# A nanobody against a Nitrososphaerota baseplate protein

The target is a baseplate protein from Nitrososphaerota, or possibly one domain of it: MIRIDALMEGEPDVPPSTKLYEFKDEDEAIFRNVIEMVKDKLSRNLKLNTHEALLVFCAYIVSEIRSGKSESQIIDNSSKILTRDNVLFGVPETLRQITFNITVDNLPKKIIRFIEPVPTANYIMVDPRAIRVTNCEKQS

The starting binder is a nanobody (VHH): QLQLVESGGGLVQAGGSLRLSCTASGSVAVAGWFRQGPGKEREFVAVIIWSAGKTYYVDSVKGRFTISRDNAKNTLYLQMNSLKSEDTAVYYCAATGEEDLFKIYWGKGTRVTVSS

Co-folded model of the target and the binder:
Amino acid sequence: MIRIDALMEGEPDVPPSTKLYEFKDEDEAIFRNVIEMVKDKLSRNLKLNTHEALLVFCAYIVSEIRSGKSESQIIDNSSKILTRDNVLFGVPETLRQITFNITVDNLPKKIIRFIEPVPTANYIMVDPRAIRVTNCEKQS
Amino acid sequence: QLQLVESGGGLVQAGGSLRLSCTASGSVAVAGWFRQGPGKEREFVAVIIWSAGKTYYVDSVKGRFTISRDNAKNTLYLQMNSLKSEDTAVYYCAATGEEDLFKIYWGKGTRVTVSS
Repeated sequence: MIRIDALMEGEPDVPPSTKLYEFKDEDEAIFRNVIEMVKDKLSRNLKLNTHEALLVFCAYIVSEIRSGKSESQIIDNSSKILTRDNVLFGVPETLRQITFNITVDNLPKKIIRFIEPVPTANYIMVDPRAIRVTNCEKQS
Repeated sequence: QLQLVESGGGLVQAGGSLRLSCTASGSVAVAGWFRQGPGKEREFVAVIIWSAGKTYYVDSVKGRFTISRDNAKNTLYLQMNSLKSEDTAVYYCAATGEEDLFKIYWGKGTRVTVSS
């Protein structure tokens, strides 16, 4: 069983939005294949919209929770999942902050927050007046 | 708003074959078949990723059932061969649309009865 309540907070003057995804074990086959569809899109170098990017983050979290990873391990790698080249223009700014309230199987509920999981710093580098020699200051 | 209409259910003798159809009213991202037998919970049968044609099956139907789709008719199929009494169930079509990948739409179901 998977339950994900995602709060998406983007630009300051844009209202936050939420997405709820809840599947019983018998319904998980649809969820898994939606994720596979989106991953296939990435392998073909197609750019994701906001919902598709959110689904990738959801899949990453579920996989890591089921693998026994800690919340800090999950968060530490959150900015390494998608780059701005993987997504449509504007998606990084829509997903500037995501708060996930997650229940996976019989595991304890988790609250996980991603900050700039699609690094907007790379996005700034396309502006000639904002060009930086180090666009990924927090290299892991 | 995705609408799904199943057809093709009926009574069939064990060892026989039956083909189910599910016509969708809009763009489909992922679609599948589920079934609910008497006194049982609904279970996954088969699923297809619409764009790629990639499929997955529950183990109990592998080699006997084939899921497919027809883009021109916007229709999902389930070809059921070598039917067994344990395949008796109401079969449901389910799908996500491309507009909201977080929402699953369900058909009303079509009854399949396999007699011995």

Residues are numbered sequentially along each chain, without an antibody numbering scheme. All structures and outcomes here are computed, not measured in the laboratory.

The site centres on a target helix that presents hydrophobic I30, F31, V34 and M37 alongside polar D27, N33 and E36. Another helical stretch contributes H51, L54 and L55, and a strand adds K19 and Y21. Each round makes one mutation in the running best, which at first is the starting design.

## The central helix and its neighbours

Round 1 tries V47K, and predicted affinity is much lower. Binder V47 rests against target N33, whereas the lysine variant cannot be placed reliably on the target. A long, charged side chain may not fit here, though there are no dependable new contacts to confirm this.

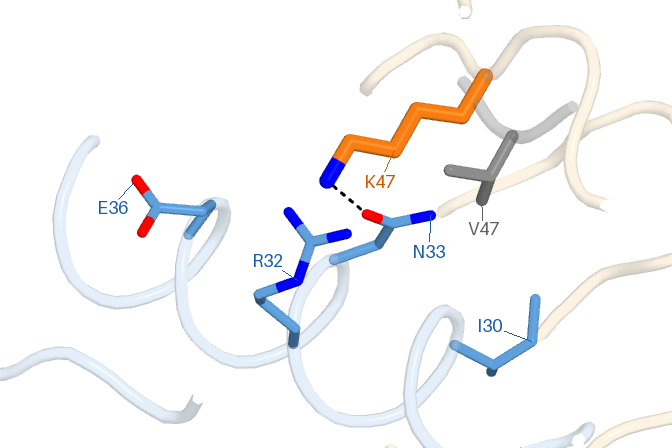
V47K near target I30, R32, N33 and E36, with the old side chain in gray, the new one in orange and target residues in blue. Throughout, dashed lines are the polar contacts of just the one model drawn; the description keeps to bonds found in a majority of the models.

With V30T in round 2, the modelled interface deteriorates sharply. Binder V30 lies against target N33 and V34, and the mutant yields no trustworthy binding arrangement. Threonine has nearly the shape of valine but trades a methyl for a hydroxyl, so polarity beside target V34 is the likelier problem.

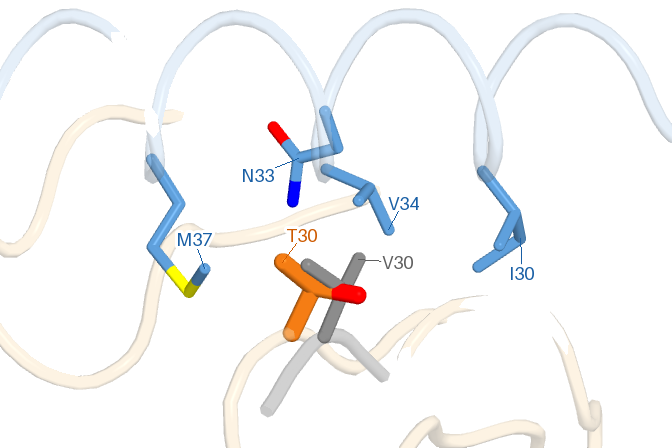
V30T beside target I30, N33, V34 and M37.

Round 3 brings L101F, which underperforms by a wide margin in silico. Binder L101 touches target V34, M37 and L55, spanning both helical stretches. With phenylalanine, the model of the complex becomes uncertain. The larger, rigid ring may not fit a space that accommodates a branched aliphatic chain.

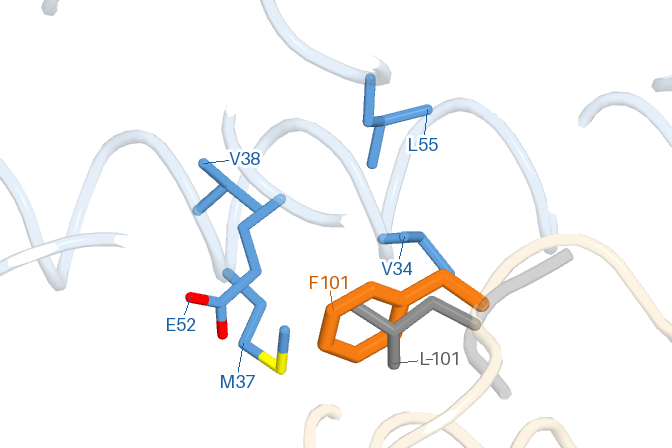
L101F among target V34, M37, V38, E52 and L55.

In round 4, I49R increases predicted affinity. Binder I49 contacts target E36 and M37. Arginine keeps both and also lies against target N33, forming a hydrogen bond to it, while binder V30 gains contact with target I30. Its hydrocarbon stem and polar tip plausibly suit this mixed surface. I49R is carried forward.

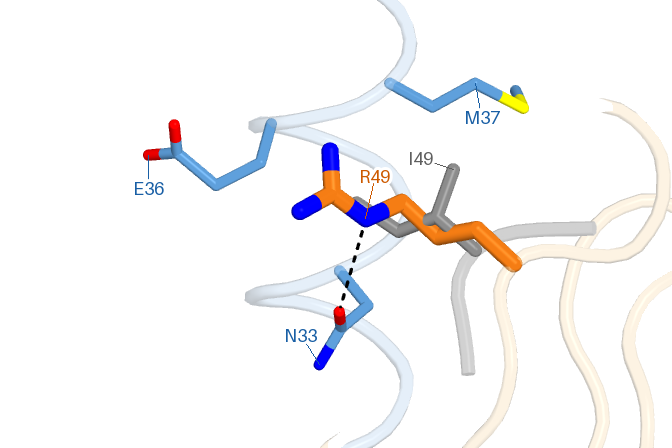
I49R beside target N33, E36 and M37.

Round 5 adds T96V, and the modelled interface improves. Either side chain touches target V34, and the contact between binder V30 and target I30 is lost, so contacts alone do not explain the gain. Replacing a hydroxyl with a methyl probably makes this position easier to bury against a hydrophobic neighbour. The running best is now I49R+T96V.

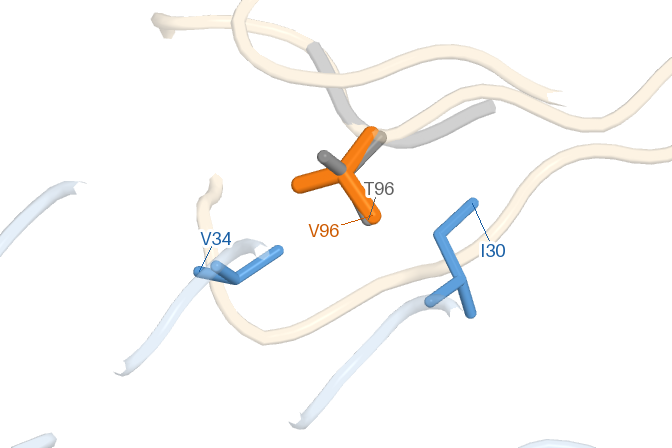
T96V next to target I30 and V34.

## Around target N33

V47T, in round 6, leaves predicted affinity essentially unchanged. Where binder V47 simply touches target N33, threonine forms a hydrogen bond to it, but binder R49 loses its own bond to that residue. One polar interaction seems to substitute for the other, and V47 stays.

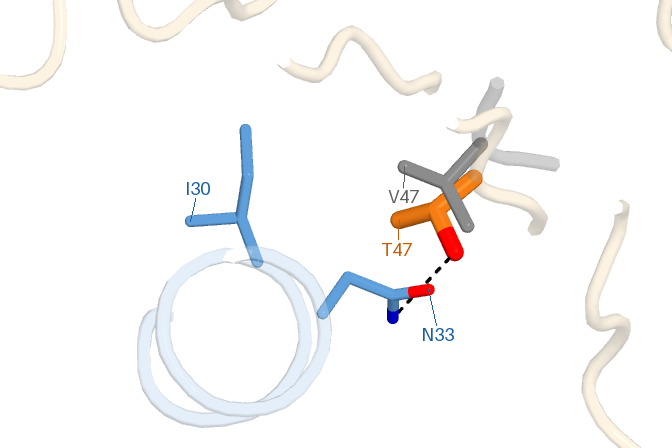
V47T next to target I30 and N33.

Round 7 tests R49F, and predicted affinity decreases steeply. In the running best, binder R49 hydrogen bonds to target N33 and rests against target E36. The phenylalanine variant has no reliably modelled position on the target. A bulky ring without a polar tip is presumably a poor partner for these residues.

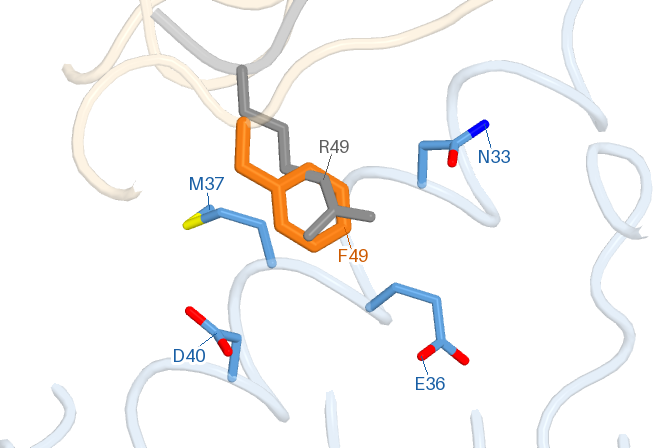
R49F near target N33, E36, M37 and D40.

In round 8, R49L greatly underperforms the running best in silico. Leucine touches target N33 and M37 but gives up arginine's hydrogen bond and its contact with target E36. Elsewhere, binder V30 reaches target M37 and binder L101 loses target L55. A purely hydrophobic residue at this polar edge may shift how the nanobody sits, and R49 is retained.

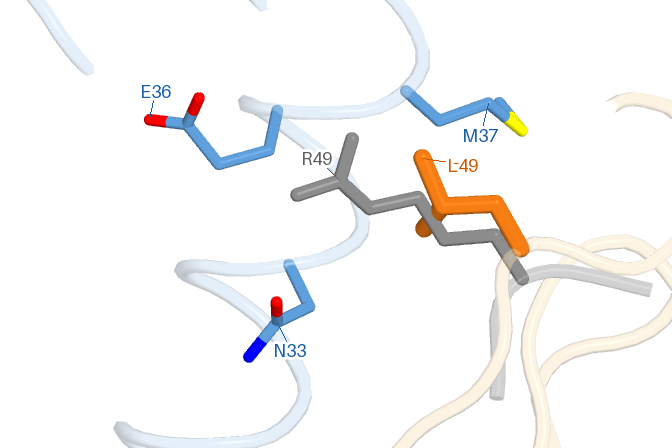
R49L alongside target N33, E36 and M37.

## Around target I30 and F31

Round 9 introduces I104L, and predicted affinity is higher. Isoleucine and leucine both contact target D27, I30 and F31. The differences appear nearby, where binder V30 gains target I30, binder F34 gains target D27 and binder V96 gains target F31. Moving the side chain's branch point away from the backbone may let the surrounding surface settle closer to the helix. The running best becomes I49R+T96V+I104L.

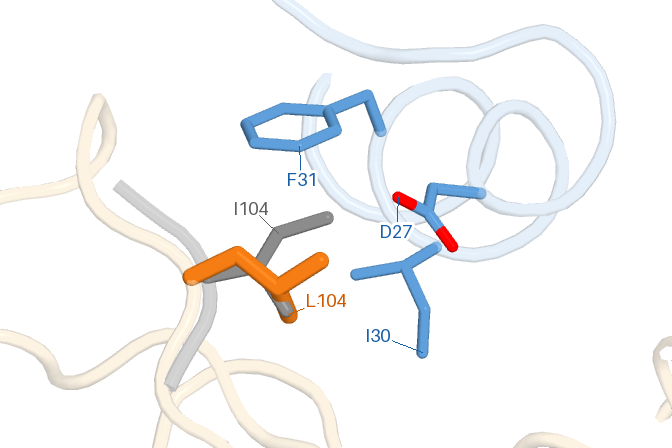
I104L against target D27, I30 and F31.

With V96Y in round 10, the modelled interface deteriorates greatly. Binder V96 sits against target F31 and V34. Tyrosine keeps target V34, reaches target I30 and Y21, and hydrogen bonds to the latter, but both it and binder L104 lose target F31. The ring probably disrupts packing that matters more than the added bond. New contacts always need weighing against those they displace.

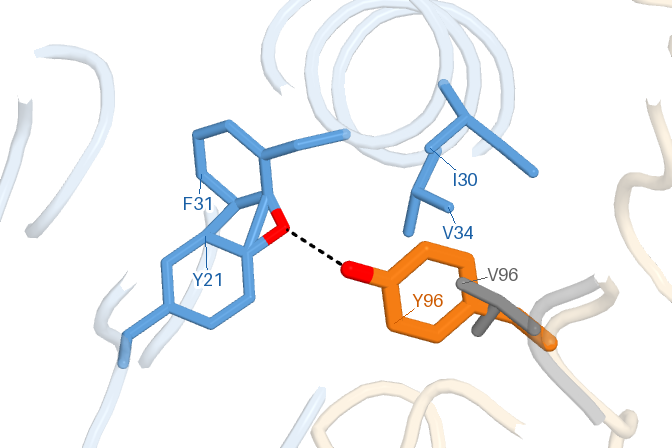
V96Y among target Y21, I30, F31 and V34.

## Toward target L55 and the strand

Round 11 tries L101M, for which predicted affinity is far lower. Binder L101 at this stage touches target M37 and L55, and methionine keeps both while adding target V34. The contacts therefore do not account for the drop. Methionine is unbranched and flexible, so it may fill the space less snugly. Together with L101F, this suggests that leucine's shape matters as well as its hydrophobicity.

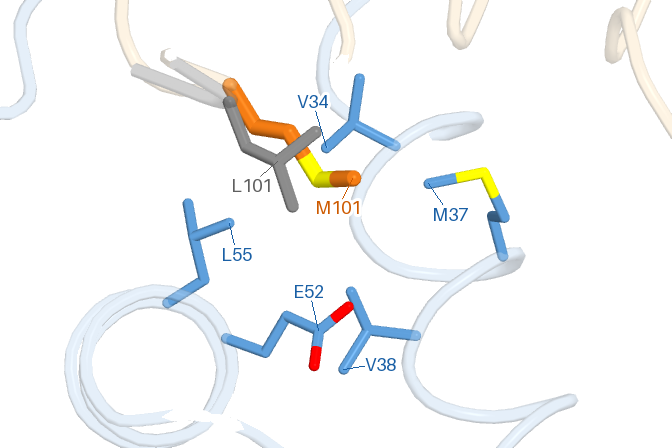
L101M near target V34, M37, V38, E52 and L55.

F102L, the mutation in round 12, underperforms heavily in silico. Binder F102 spans target K19 and Y21 on the strand and target H51, L54 and L55 on the neighbouring helix. Leucine retains target Y21 and L55, loses the others and meets target F23 and F31 instead.

The changes spread across the interface. Binder R42 and R49 gain salt bridges to target E26 and D40, respectively, while packing is lost between binder V47 and target I30, binder R49 and target N33, and binder V96 and target F31. The aromatic ring appears to anchor the nanobody in a way that extra charge pairs cannot replace.

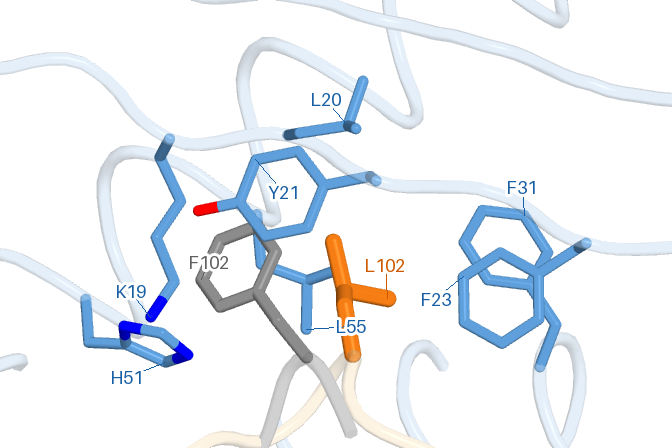
F102L among target K19, L20, Y21, F23, F31, H51 and L55.

## The polar edges of the site

Round 13 makes E99D, and predicted affinity stays about level. Neither glutamate nor aspartate holds a consistent contact with the target, so shortening this side chain while keeping its charge probably disturbs little. The running best keeps E99.

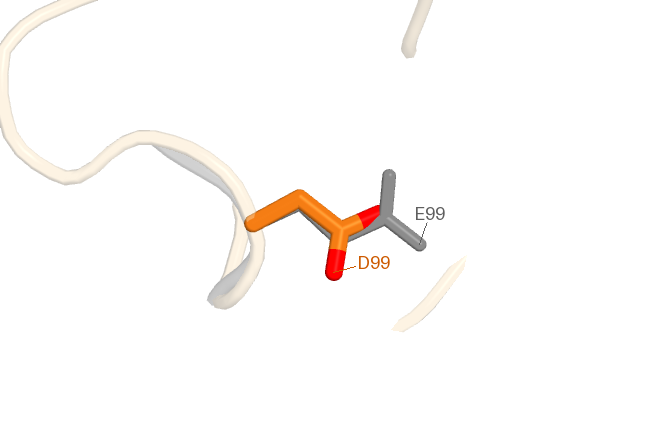
E99D, with no target residue close enough to be drawn.

In round 14, D100Q decreases predicted affinity sharply. Binder D100 forms a salt bridge with target K19, while neutral glutamine finds no lasting partner. Binder F102 also loses target L54, and binder V96 and L104 both lose target F31. The charge pair may help hold this whole loop in position for its hydrophobic contacts.

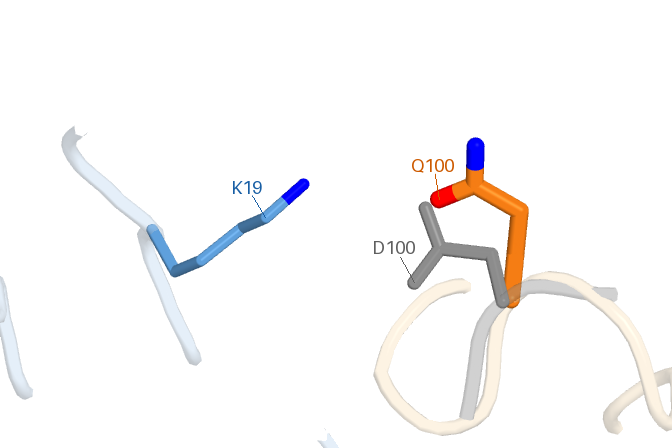
D100Q beside target K19.

Round 15 tests R49S, and predicted affinity is lower. Binder R49 hydrogen bonds to target N33 and lies along both that residue and target M37, whereas serine makes no persistent contact, probably because it is too short. The loss is milder than with phenylalanine or leucine. An empty space may cost less than a mismatched hydrophobic group, although those mutations were tested in an earlier running best.

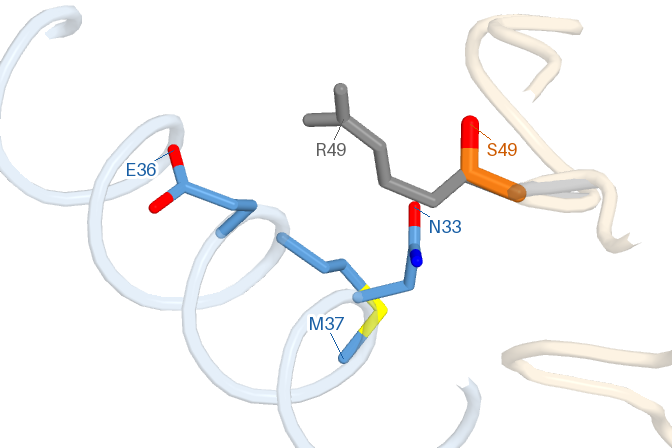
R49S near target N33, E36 and M37.

## The interface as a whole

The best design overall is I49R+T96V+I104L, which far outperforms the start in silico and has a confidently modelled interface.

Its sequence is: QLQLVESGGGLVQAGGSLRLSCTASGSVAVAGWFRQGPGKEREFVAVIRWSAGKTYYVDSVKGRFTISRDNAKNTLYLQMNSLKSEDTAVYYCAAVGEEDLFKLYWGKGTRVTVSS

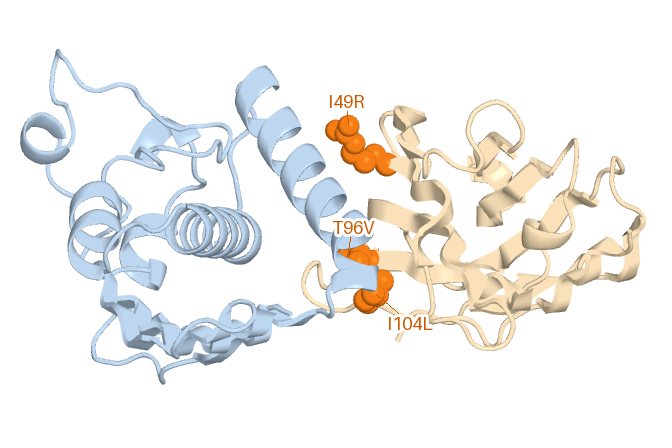
The whole final complex, with the target in pale blue, the binder in pale orange and the side chains changed by I49R+T96V+I104L as orange spheres.

The predictions favor a closely fitted hydrophobic surface over target I30, F31, V34, M37 and L55. On the binder, that means small, nonpolar valines at positions 30 and 96, leucines at 101 and 104, and an aromatic F102 reaching from the target's strand to the helix carrying H51.

Around this core, they favor polar side chains that reach a partner: an acidic binder D100 for target K19, and a long, hydrogen-bonding binder R49 for target N33. Binder position 47 accepts valine or threonine, and position 99 accepts either acidic residue. Binder R42 also pairs with target D27, though no round tests its contribution.

The changes to avoid, on these predictions, are large rings at binder positions 96 and 101, methionine at 101, a hydroxyl at 30, lysine at 47, and hydrophobic or very short residues at 49. Removing the ring at 102 or the charge at 100 is also predicted to be costly, since each appears to support packing well beyond its own contacts.